The target is a fungal protein from the Agaricomycetes, known as ribonucleases P/MRP subunit Pop8-like domain-containing protein.

Its sequence is: MPRKLSSSYRYIRFAVSPPSTDALLLRKLIQDALGQSFGLTSSHTYLDILSLSEDGTTLVIRIGSNDAPKLLAAVTASTASPRLSFVKDSTFLPALLCAEPLS

Our binder is a 93-residue helical minibinder that starts as: SEELRRALKALIRLIIRILQYLIELLKRDRKIDRDVKAAMIRSSREWLRIFQELDRAPLSPAQVEEFYRQLKAFYEEFKGVLEVNRAVYEAQH

The two are predicted to dock like this:
């Protein structure tokens, strides 16, 4: 069988509305969404908040590649506030965060 | 074909060099938050290891065709990051 290009992690960028700079709140919001959609065990899914913009409008997380579909489904189904709206994902974090050449 | 295999190997090795360069630029960067920078380096090293393993792998002709397709897609998706930072590195030399 052919080997596939694959990674253990996926990075996801969300737009946050209304803005929030409270990383603990946003983590809990995602964990509660997972629990609500897929049961209490799913609320313990490991995730890292890697970046939260100073204006509170952009959130970037890291999650295991196998867990990313459930997280996206749970967040999309959630009615909690702030709303996390999917913008982009990637297995290569610099592609989400580096818009300009490094100097 | 042997032409496709040579093209694949050349592309793998180009991406390896660019990833190594990007990691060095990230290590020296002073603008990016330290924890975010560490995560970027880790992500880049994961891909570096994957491509280094692929470079050494014995590949059947079918695998060569499949990986060339996947690598072209990877390169097209990420070329802004890869080529711009390669150009910066080469300008320093």
């Amino acid at each position: 069988m052919p080997r596939k290009l694959s990674s253990s992690y996926r990075y996801i960028r969300f737009a946050v509305s209304p803005p929030s700079t409270d990383a603990l709140l946003l983590r809990k919001l995602i964990q509660d969404a997972l629990g609500q959609s897929f049961g209490l065990t799913s609320s313990h899914t490991y995730l890292d908040i890697l970046s939260l913009s100073e204006d509170g409008t952009t959130l970037v997380i890291r999650i295991g590649s196998n867990d990313a579909p459930k997280l996206l489904a749970a967040v999309t189904a959630s009615t909690a506030s702030p709303r996390l709206s999917f913008v982009k994902d990637s297995t290569f974090l610099p592609a989400l965060l580096c818009a300009e050449p490094l100097s | 074909s042997e032409e496709l295999r040579r093209a694949l190997k050349a592309l793998i090795r180009l991406i390896i060099r660019i990833l190594q360069y990007l990691i060095e630029l990230l290590k020296r960067d002073r603008k990016i938050d330290r924890d975010v920078k560490a995560a970027m380096i880790r992500s880049s090293r994961e891909w570096l290891r994957i491509f280094q393993e692929l470079d050494r792998a014995p590949l059947s002709p079918a695998q060569v065709e499949e990986f060339y397709r996947q690598l072209k897609a990877f390169y097209e998706e990420f070329k802004g990051v890869l080529e711009v930072n390669r150009a910066v590195y080469e300008a320093q030399h």

The site on the target has three parts: an N-terminal loop from Met1 to Ser8, a strand surface that includes Tyr9, Tyr11, Asp48 to Ser51 and Arg62, and a C-terminal stretch from Ser90 to Ser103 containing a short helix. The binder's second helix reaches all three, its third helix meets both ends of the target chain, and its first lies against the C-terminal stretch.

Every structure here is predicted, and every binding outcome is inferred from those predictions, with nothing measured. At each step we make one or two replacements in the best design so far, which we call the template, and compare the variant with it.

If we build R42E, will it bind the target better than the starting template? Most likely yes, and by a wide predicted margin. Arg42, on the binder's second helix, holds a positive charge close to the target's Arg62. Glutamate forms a salt bridge with that same arginine, so one replacement appears to turn a repulsion into an attraction. R42E enters the template.

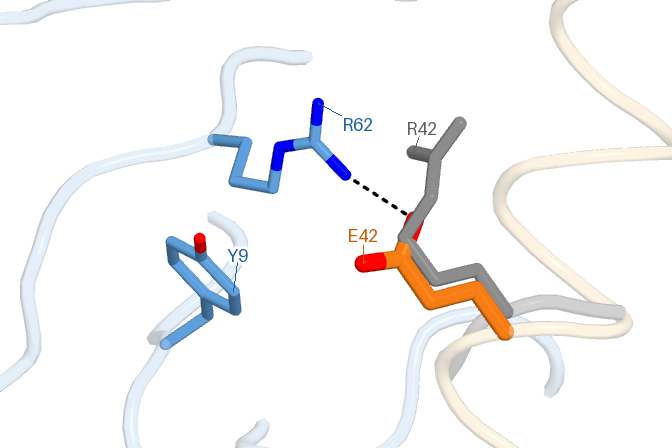
R42E beside target Tyr9 and Arg62, with the old side chain in gray, the new one in orange and target residues in blue. Each close-up shows one of several predicted models, with close polar atoms joined by dashes; the description keeps to bonds found in a majority of the models.

Where would you sort A39V: stronger binder, weaker binder, or no change? Much weaker, by prediction. Ala39 on the second helix rests against the target's Leu50, and valine reaches Tyr11 and Leu93 as well. Touching more does not mean fitting better: the branched side chain may crowd a spot where the helix needs to lie close. We keep alanine.

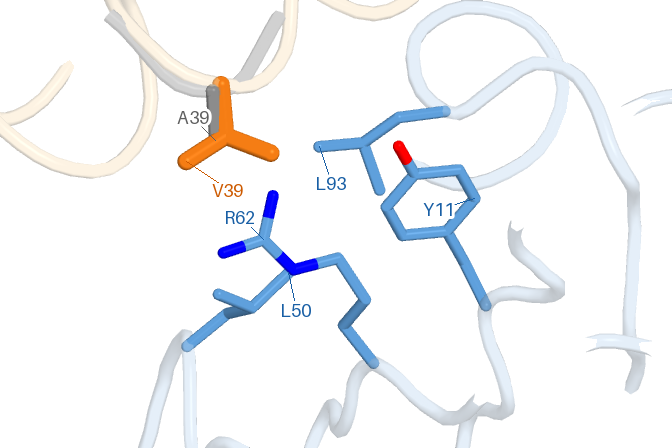
A39V among target Tyr11, Leu50, Arg62 and Leu93.

Should Q63M go into an affinity-maturation round? No; it is predicted to undermine binding. Gln63 on the third helix only grazes the target's Met1, whereas methionine settles against it. A contact with the very tip of a chain may be worth little, though that does not explain a loss. Gln63 stays.

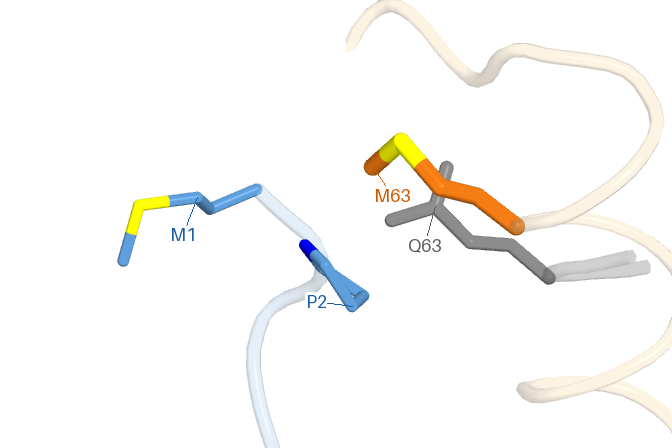
Q63M near target Met1 and Pro2.

Would an E46I variant outdo the template? Probably not; it is expected to fall short. Glu46 on the second helix hydrogen-bonds to the target's Ser7 and to the backbone of Ser8. Isoleucine can make neither bond and leans on Tyr9 instead. Elsewhere, binder Phe78 gains contact with target Ala95, while binder Glu77 loses a hydrogen bond to target Ser90. The new packing seems a poor trade for the polar contacts, and Glu46 remains.

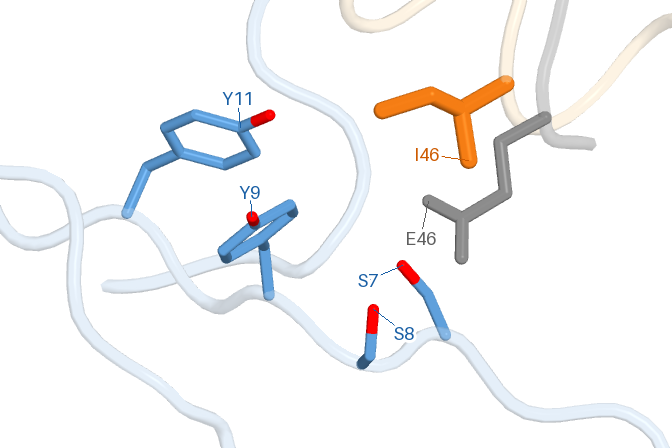
E46I with target Ser7, Ser8, Tyr9 and Tyr11.

Is the pair E42Y/V81I stronger, weaker or unchanged? Its computed binding is weaker. Tyrosine at binder position 42 lies against the target's Tyr9 but gives up the salt bridge to Arg62. On the third helix, Val81 touches target Phe92, Pro94 and Ala95, of which isoleucine keeps only Ala95. The bond from binder Glu77 to target Ser90 also goes. The lost salt bridge is a natural suspect, but this step cannot separate the replacements. We take neither.

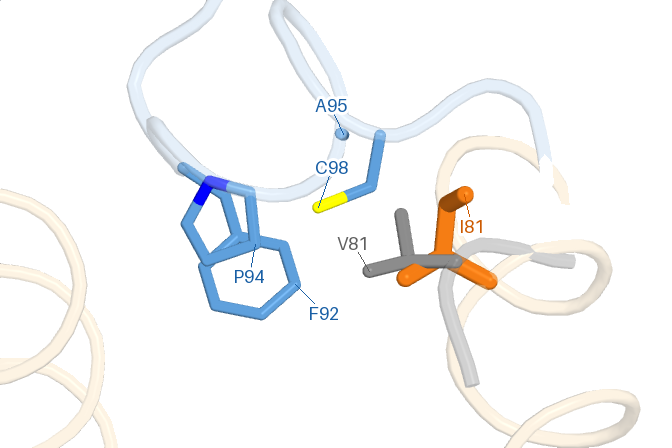
The V81I replacement beside target Phe92, Pro94, Ala95 and Cys98.

Does D35K deserve a place in affinity maturation? Yes; it is predicted to boost binding. Asp35 on the second helix has no lasting contact with the target. Lysine, longer and opposite in charge, forms a salt bridge with the target's Asp48, hydrogen-bonds to the backbone of Ile49 and lies along Leu50. Both its charged tip and its hydrocarbon stem seem to find a use on this strand. Binder Glu46 also gains a hydrogen bond to target Ser8. D35K joins R42E in the template.

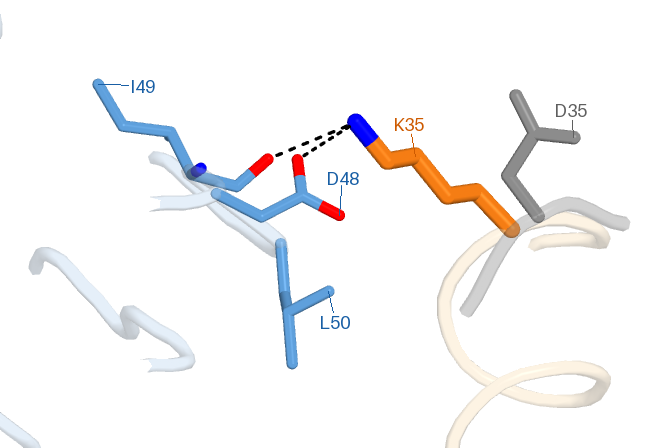
D35K alongside target Asp48, Ile49 and Leu50.

Suppose we make V36T/F78N; does it beat the template? Probably not; the two are predicted to be about even. Val36 on the second helix only brushes the target, while threonine adds a hydroxyl and hydrogen-bonds to the backbone of target Leu50. On the third helix, Phe78 contacts target Phe92, and asparagine contacts both Phe92 and Ala95. Meanwhile, binder Glu46 loses its new bond to target Ser8. Gains and losses may cancel, and the template stands.

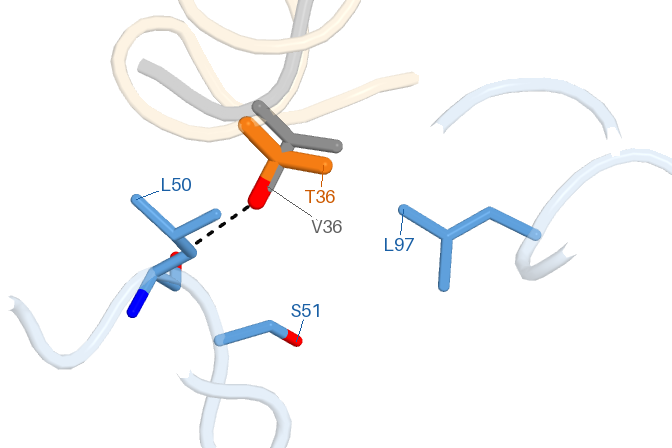
The V36T replacement near target Leu50, Ser51 and Leu97.

Which bin takes W47A: stronger, weaker or no change? Weaker, with a large predicted loss. Trp47 on the second helix spans the target's Leu5, Ser6, Ser7, Thr91 and Phe92, and hydrogen-bonds to the Thr91 backbone. Alanine holds none of these. Binder Gln70 also lets go of target Leu5, and binder Val81 of target Ala95. New contacts from binder Ser43 to the target's Thr91 backbone, and from Val81 to target Cys98, evidently do not compensate. The broad indole ring probably anchors the binder to both ends of the target chain at once, and we keep it.

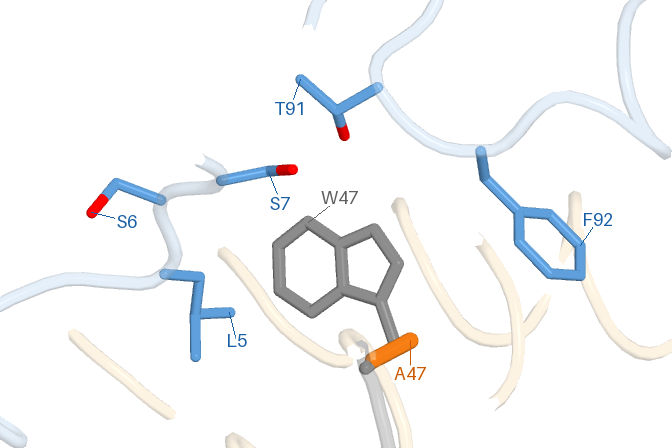
W47A amid target Leu5, Ser6, Ser7, Thr91 and Phe92.

Should we carry L22F into a maturation round? It is optional; modelled binding is about the same. Leu22 on the first helix sits against the target's Phe92 and Pro94. Phenylalanine keeps both and reaches Leu102, while binder Trp47 loses contact with target Ser6. There seems to be room for a larger hydrophobic group but no reward for it, so leucine stays.

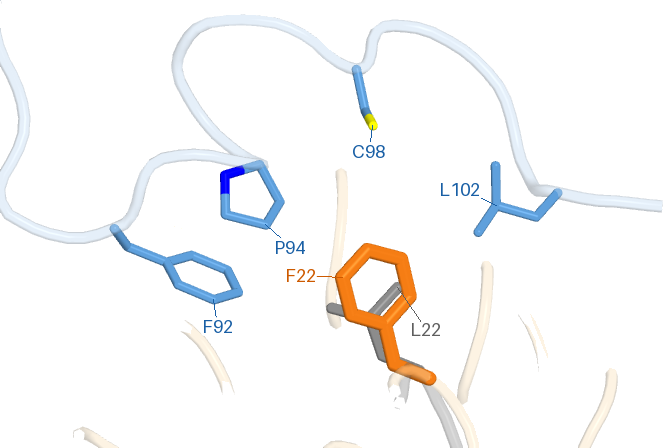
L22F with target Phe92, Pro94, Cys98 and Leu102.

Would M40W, once built, bind better than the template? Probably not; it is predicted to fall far short. Met40 on the second helix nestles against Leu93, Pro94 and Leu97 of the target's short helix. With tryptophan, the binder cannot be placed reliably, so we have no new contacts to read. Plausibly, a rigid double ring cannot fit where a slender, flexible chain does. Met40 is retained.

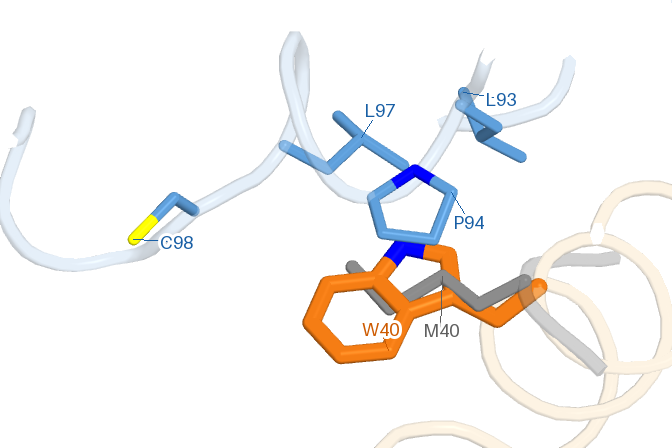
M40W by target Leu93, Pro94, Leu97 and Cys98.

How would you sort F78N alone: stronger, weaker or unchanged? Stronger, the prediction says. As before, the binder's phenylalanine touches target Phe92, while asparagine touches Ala95 too. A smaller, polar side chain may sit more comfortably here, although the contacts explain this only partly. Since V36T/F78N comes out even against this same template, V36T appears to offset the benefit in that pair. F78N goes into the template.

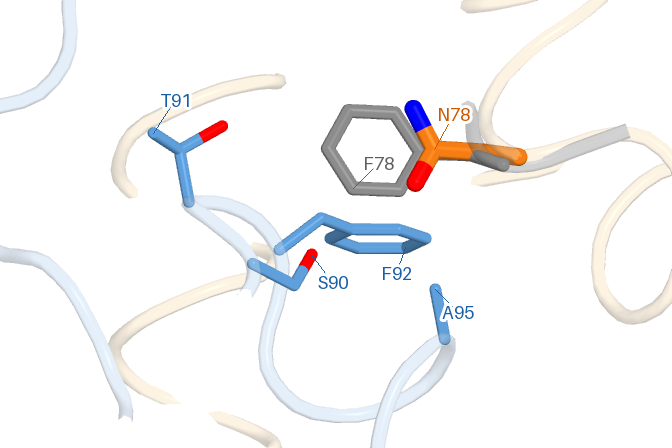
F78N next to target Ser90, Thr91, Phe92 and Ala95.

Is H93N worth including in affinity maturation? We can take it or leave it; predicted binding is essentially unaffected. This is the binder's C-terminal residue, in a loop, and neither histidine nor asparagine keeps any contact with the target, which probably accounts for the tie. The template keeps His93.

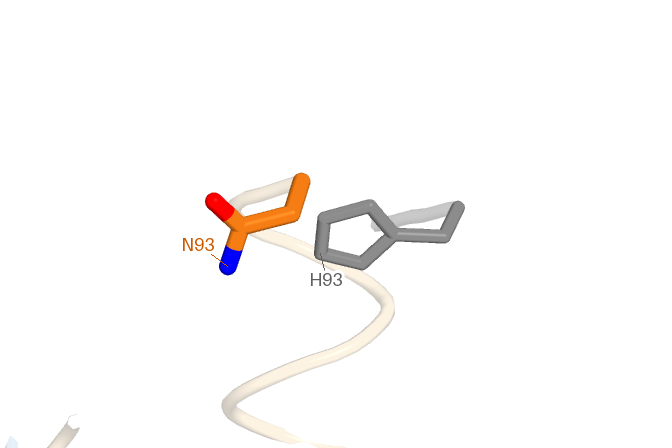
H93N, with the old binder laid onto the new pose and no target residue near enough to draw.

Can V81I on its own beat the template? Probably not; we expect a draw. Isoleucine at binder position 81 keeps valine's contacts with target Phe92 and Ala95 and drops Pro94. That tolerance points toward E42Y as the cause of the loss in E42Y/V81I, though the template has changed between the two steps. We stay with valine.

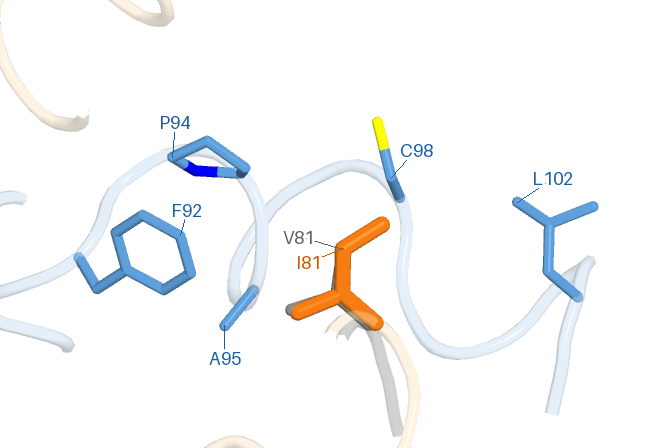
V81I with target Phe92, Pro94, Ala95, Cys98 and Leu102.

Stronger, weaker or no change: where does I32V/E46S belong? It is predicted to be weaker. Ile32, in a binder loop, skims the target's Leu102, and valine loses even that. Binder Glu46 packs against and hydrogen-bonds to target Ser7 and Ser8, which serine seems too short to reach. We cannot divide the blame exactly, but together with E46I this suggests that position 46 needs both length and polarity. Neither replacement is kept.

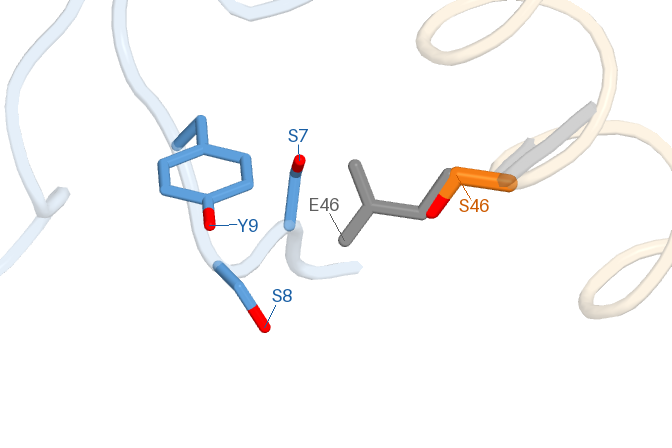
The E46S replacement beside target Ser7, Ser8 and Tyr9.

Would you put L22I into the maturation round? You could, but computed binding hardly moves. The binder's leucine rests on target Phe92 and Pro94, whereas isoleucine makes only glancing contact with Phe92 and Leu102. Taken with L22F, this suggests that the exact shape of the hydrophobic side chain matters little here. Leu22 remains.

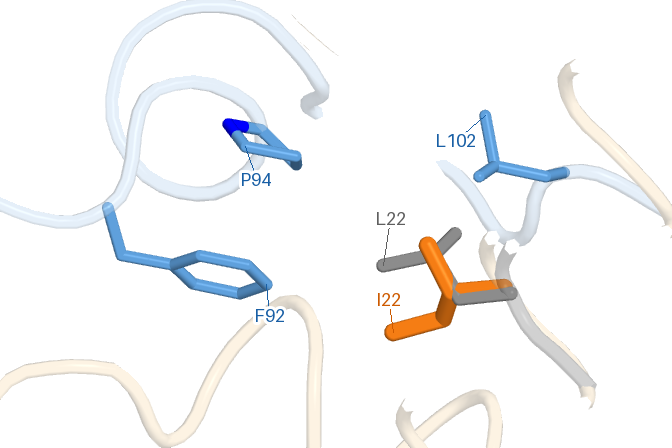
L22I near target Phe92, Pro94 and Leu102.

If I50L/L71A is built, will it outbind the template? Most likely yes, going by the prediction. Ile50 on the second helix lightly touches the target's Leu5 and Ser6, and leucine extends that light touch to Ser7. On the third helix, Leu71 presses on target Leu5, which alanine scarcely reaches. These contacts do not explain the gain. The helices may settle better around the target's N-terminal loop, but neither replacement is tested alone. Both enter the template.

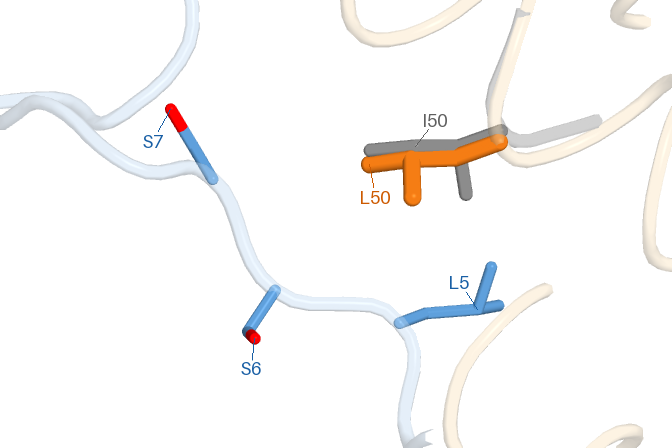
The I50L replacement with target Leu5, Ser6 and Ser7.

Does M40E count as stronger, weaker or unchanged? Far weaker, by prediction. The binder's Met40 lies against target Leu93, Pro94, Leu97 and Cys98, and with glutamate no trustworthy arrangement of the complex emerges. Burying a charge against nonpolar residues is generally costly. Recalling M40W, we can infer that this patch is selective about both shape and polarity. Methionine stays.

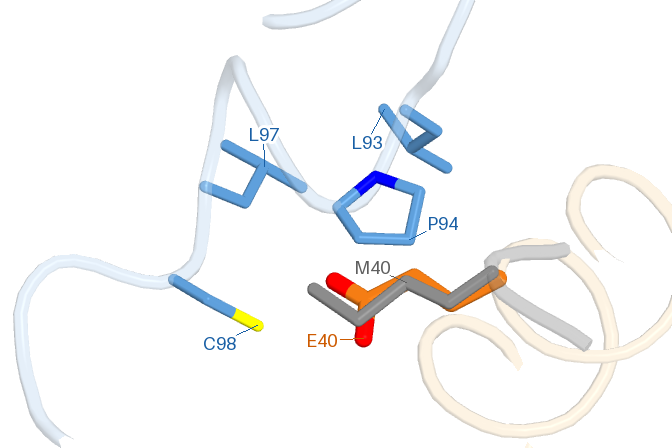
M40E, with the variant laid onto the earlier design's pose, by target Leu93, Pro94, Leu97 and Cys98.

Should D29N/I41L go forward for maturation? That is optional; the pair leaves predicted binding about where it is. In a binder loop, aspartate and asparagine at position 29 both just graze the target's Leu102. At position 41 on the second helix, neither isoleucine nor leucine engages the target. Little changes at the interface, and we leave the template alone.

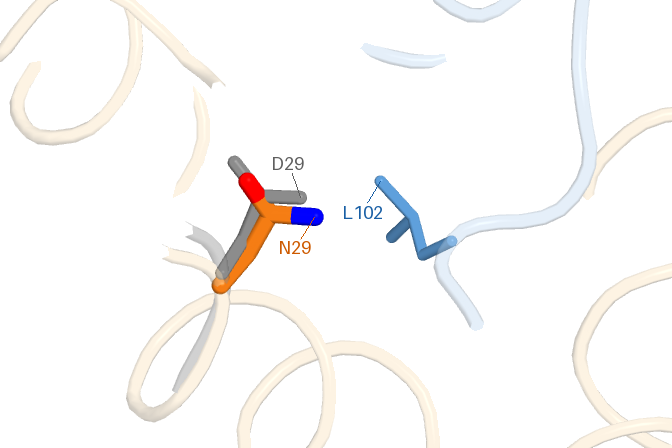
The D29N replacement near target Leu102.

Would a Q63E variant beat the template? Probably not; they are computed to be level. Binder Gln63 has only a faint contact with target Met1, while glutamate forms a salt bridge with Arg3. Binder Ala57 also picks up target Met1, and binder Phe67 loses target Pro2. A salt bridge to a chain end that is probably mobile and exposed to water may bring little net benefit. Gln63 is kept.

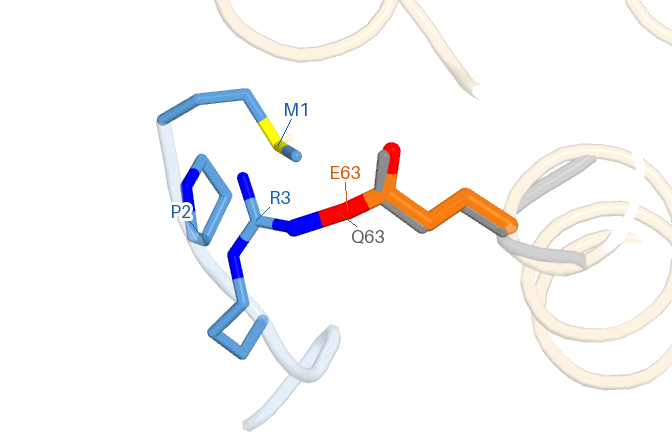
Q63E beside target Met1, Pro2 and Arg3.

The best design of the series is therefore D35K/R42E/I50L/L71A/F78N. It is predicted to bind far better than the start, and its interface is modelled with confidence.

Its sequence is: SEELRRALKALIRLIIRILQYLIELLKRDRKIDRKVKAAMIESSREWLRLFQELDRAPLSPAQVEEFYRQAKAFYEENKGVLEVNRAVYEAQH

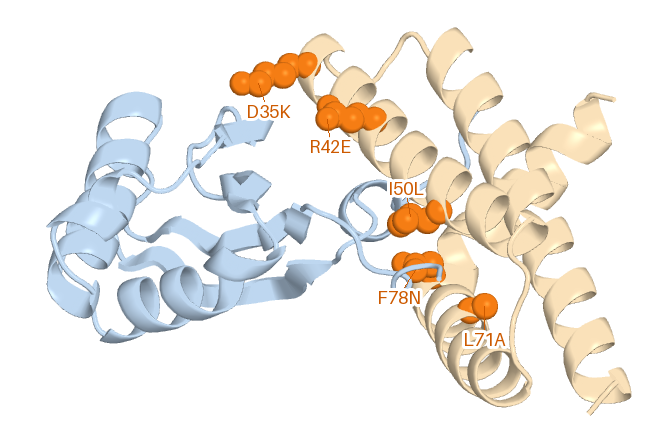
The whole final complex, with the target in pale blue, the binder in pale orange and the side chains that differ from the start as orange spheres.

So what does this target want from a binder? The predictions favor an interface carried by the second helix. It needs a flexible, nonpolar methionine at position 40 against the target's short helix, a tryptophan at 47 bridging the target's N-terminal loop and its Thr91 and Phe92, and a small alanine at 39. Around these, they favor long, charged side chains matched to their partners: lysine at 35 for target Asp48, glutamate at 42 for target Arg62, and glutamate at 46 for target Ser7 and Ser8.

On the flanks, the predictions prefer asparagine to phenylalanine at binder position 78, and favor leucine at 50 together with alanine at 71. They tolerate the hydrophobic alternatives tried at 22 and 81, and show no gain from new contacts between position 63 and the target's N-terminus, where methionine does harm. Above all, they argue against a positive charge at 42, extra bulk at 39, a large ring or a charge at 40, trimming away the tryptophan at 47, and giving up the hydrogen bonds at 46.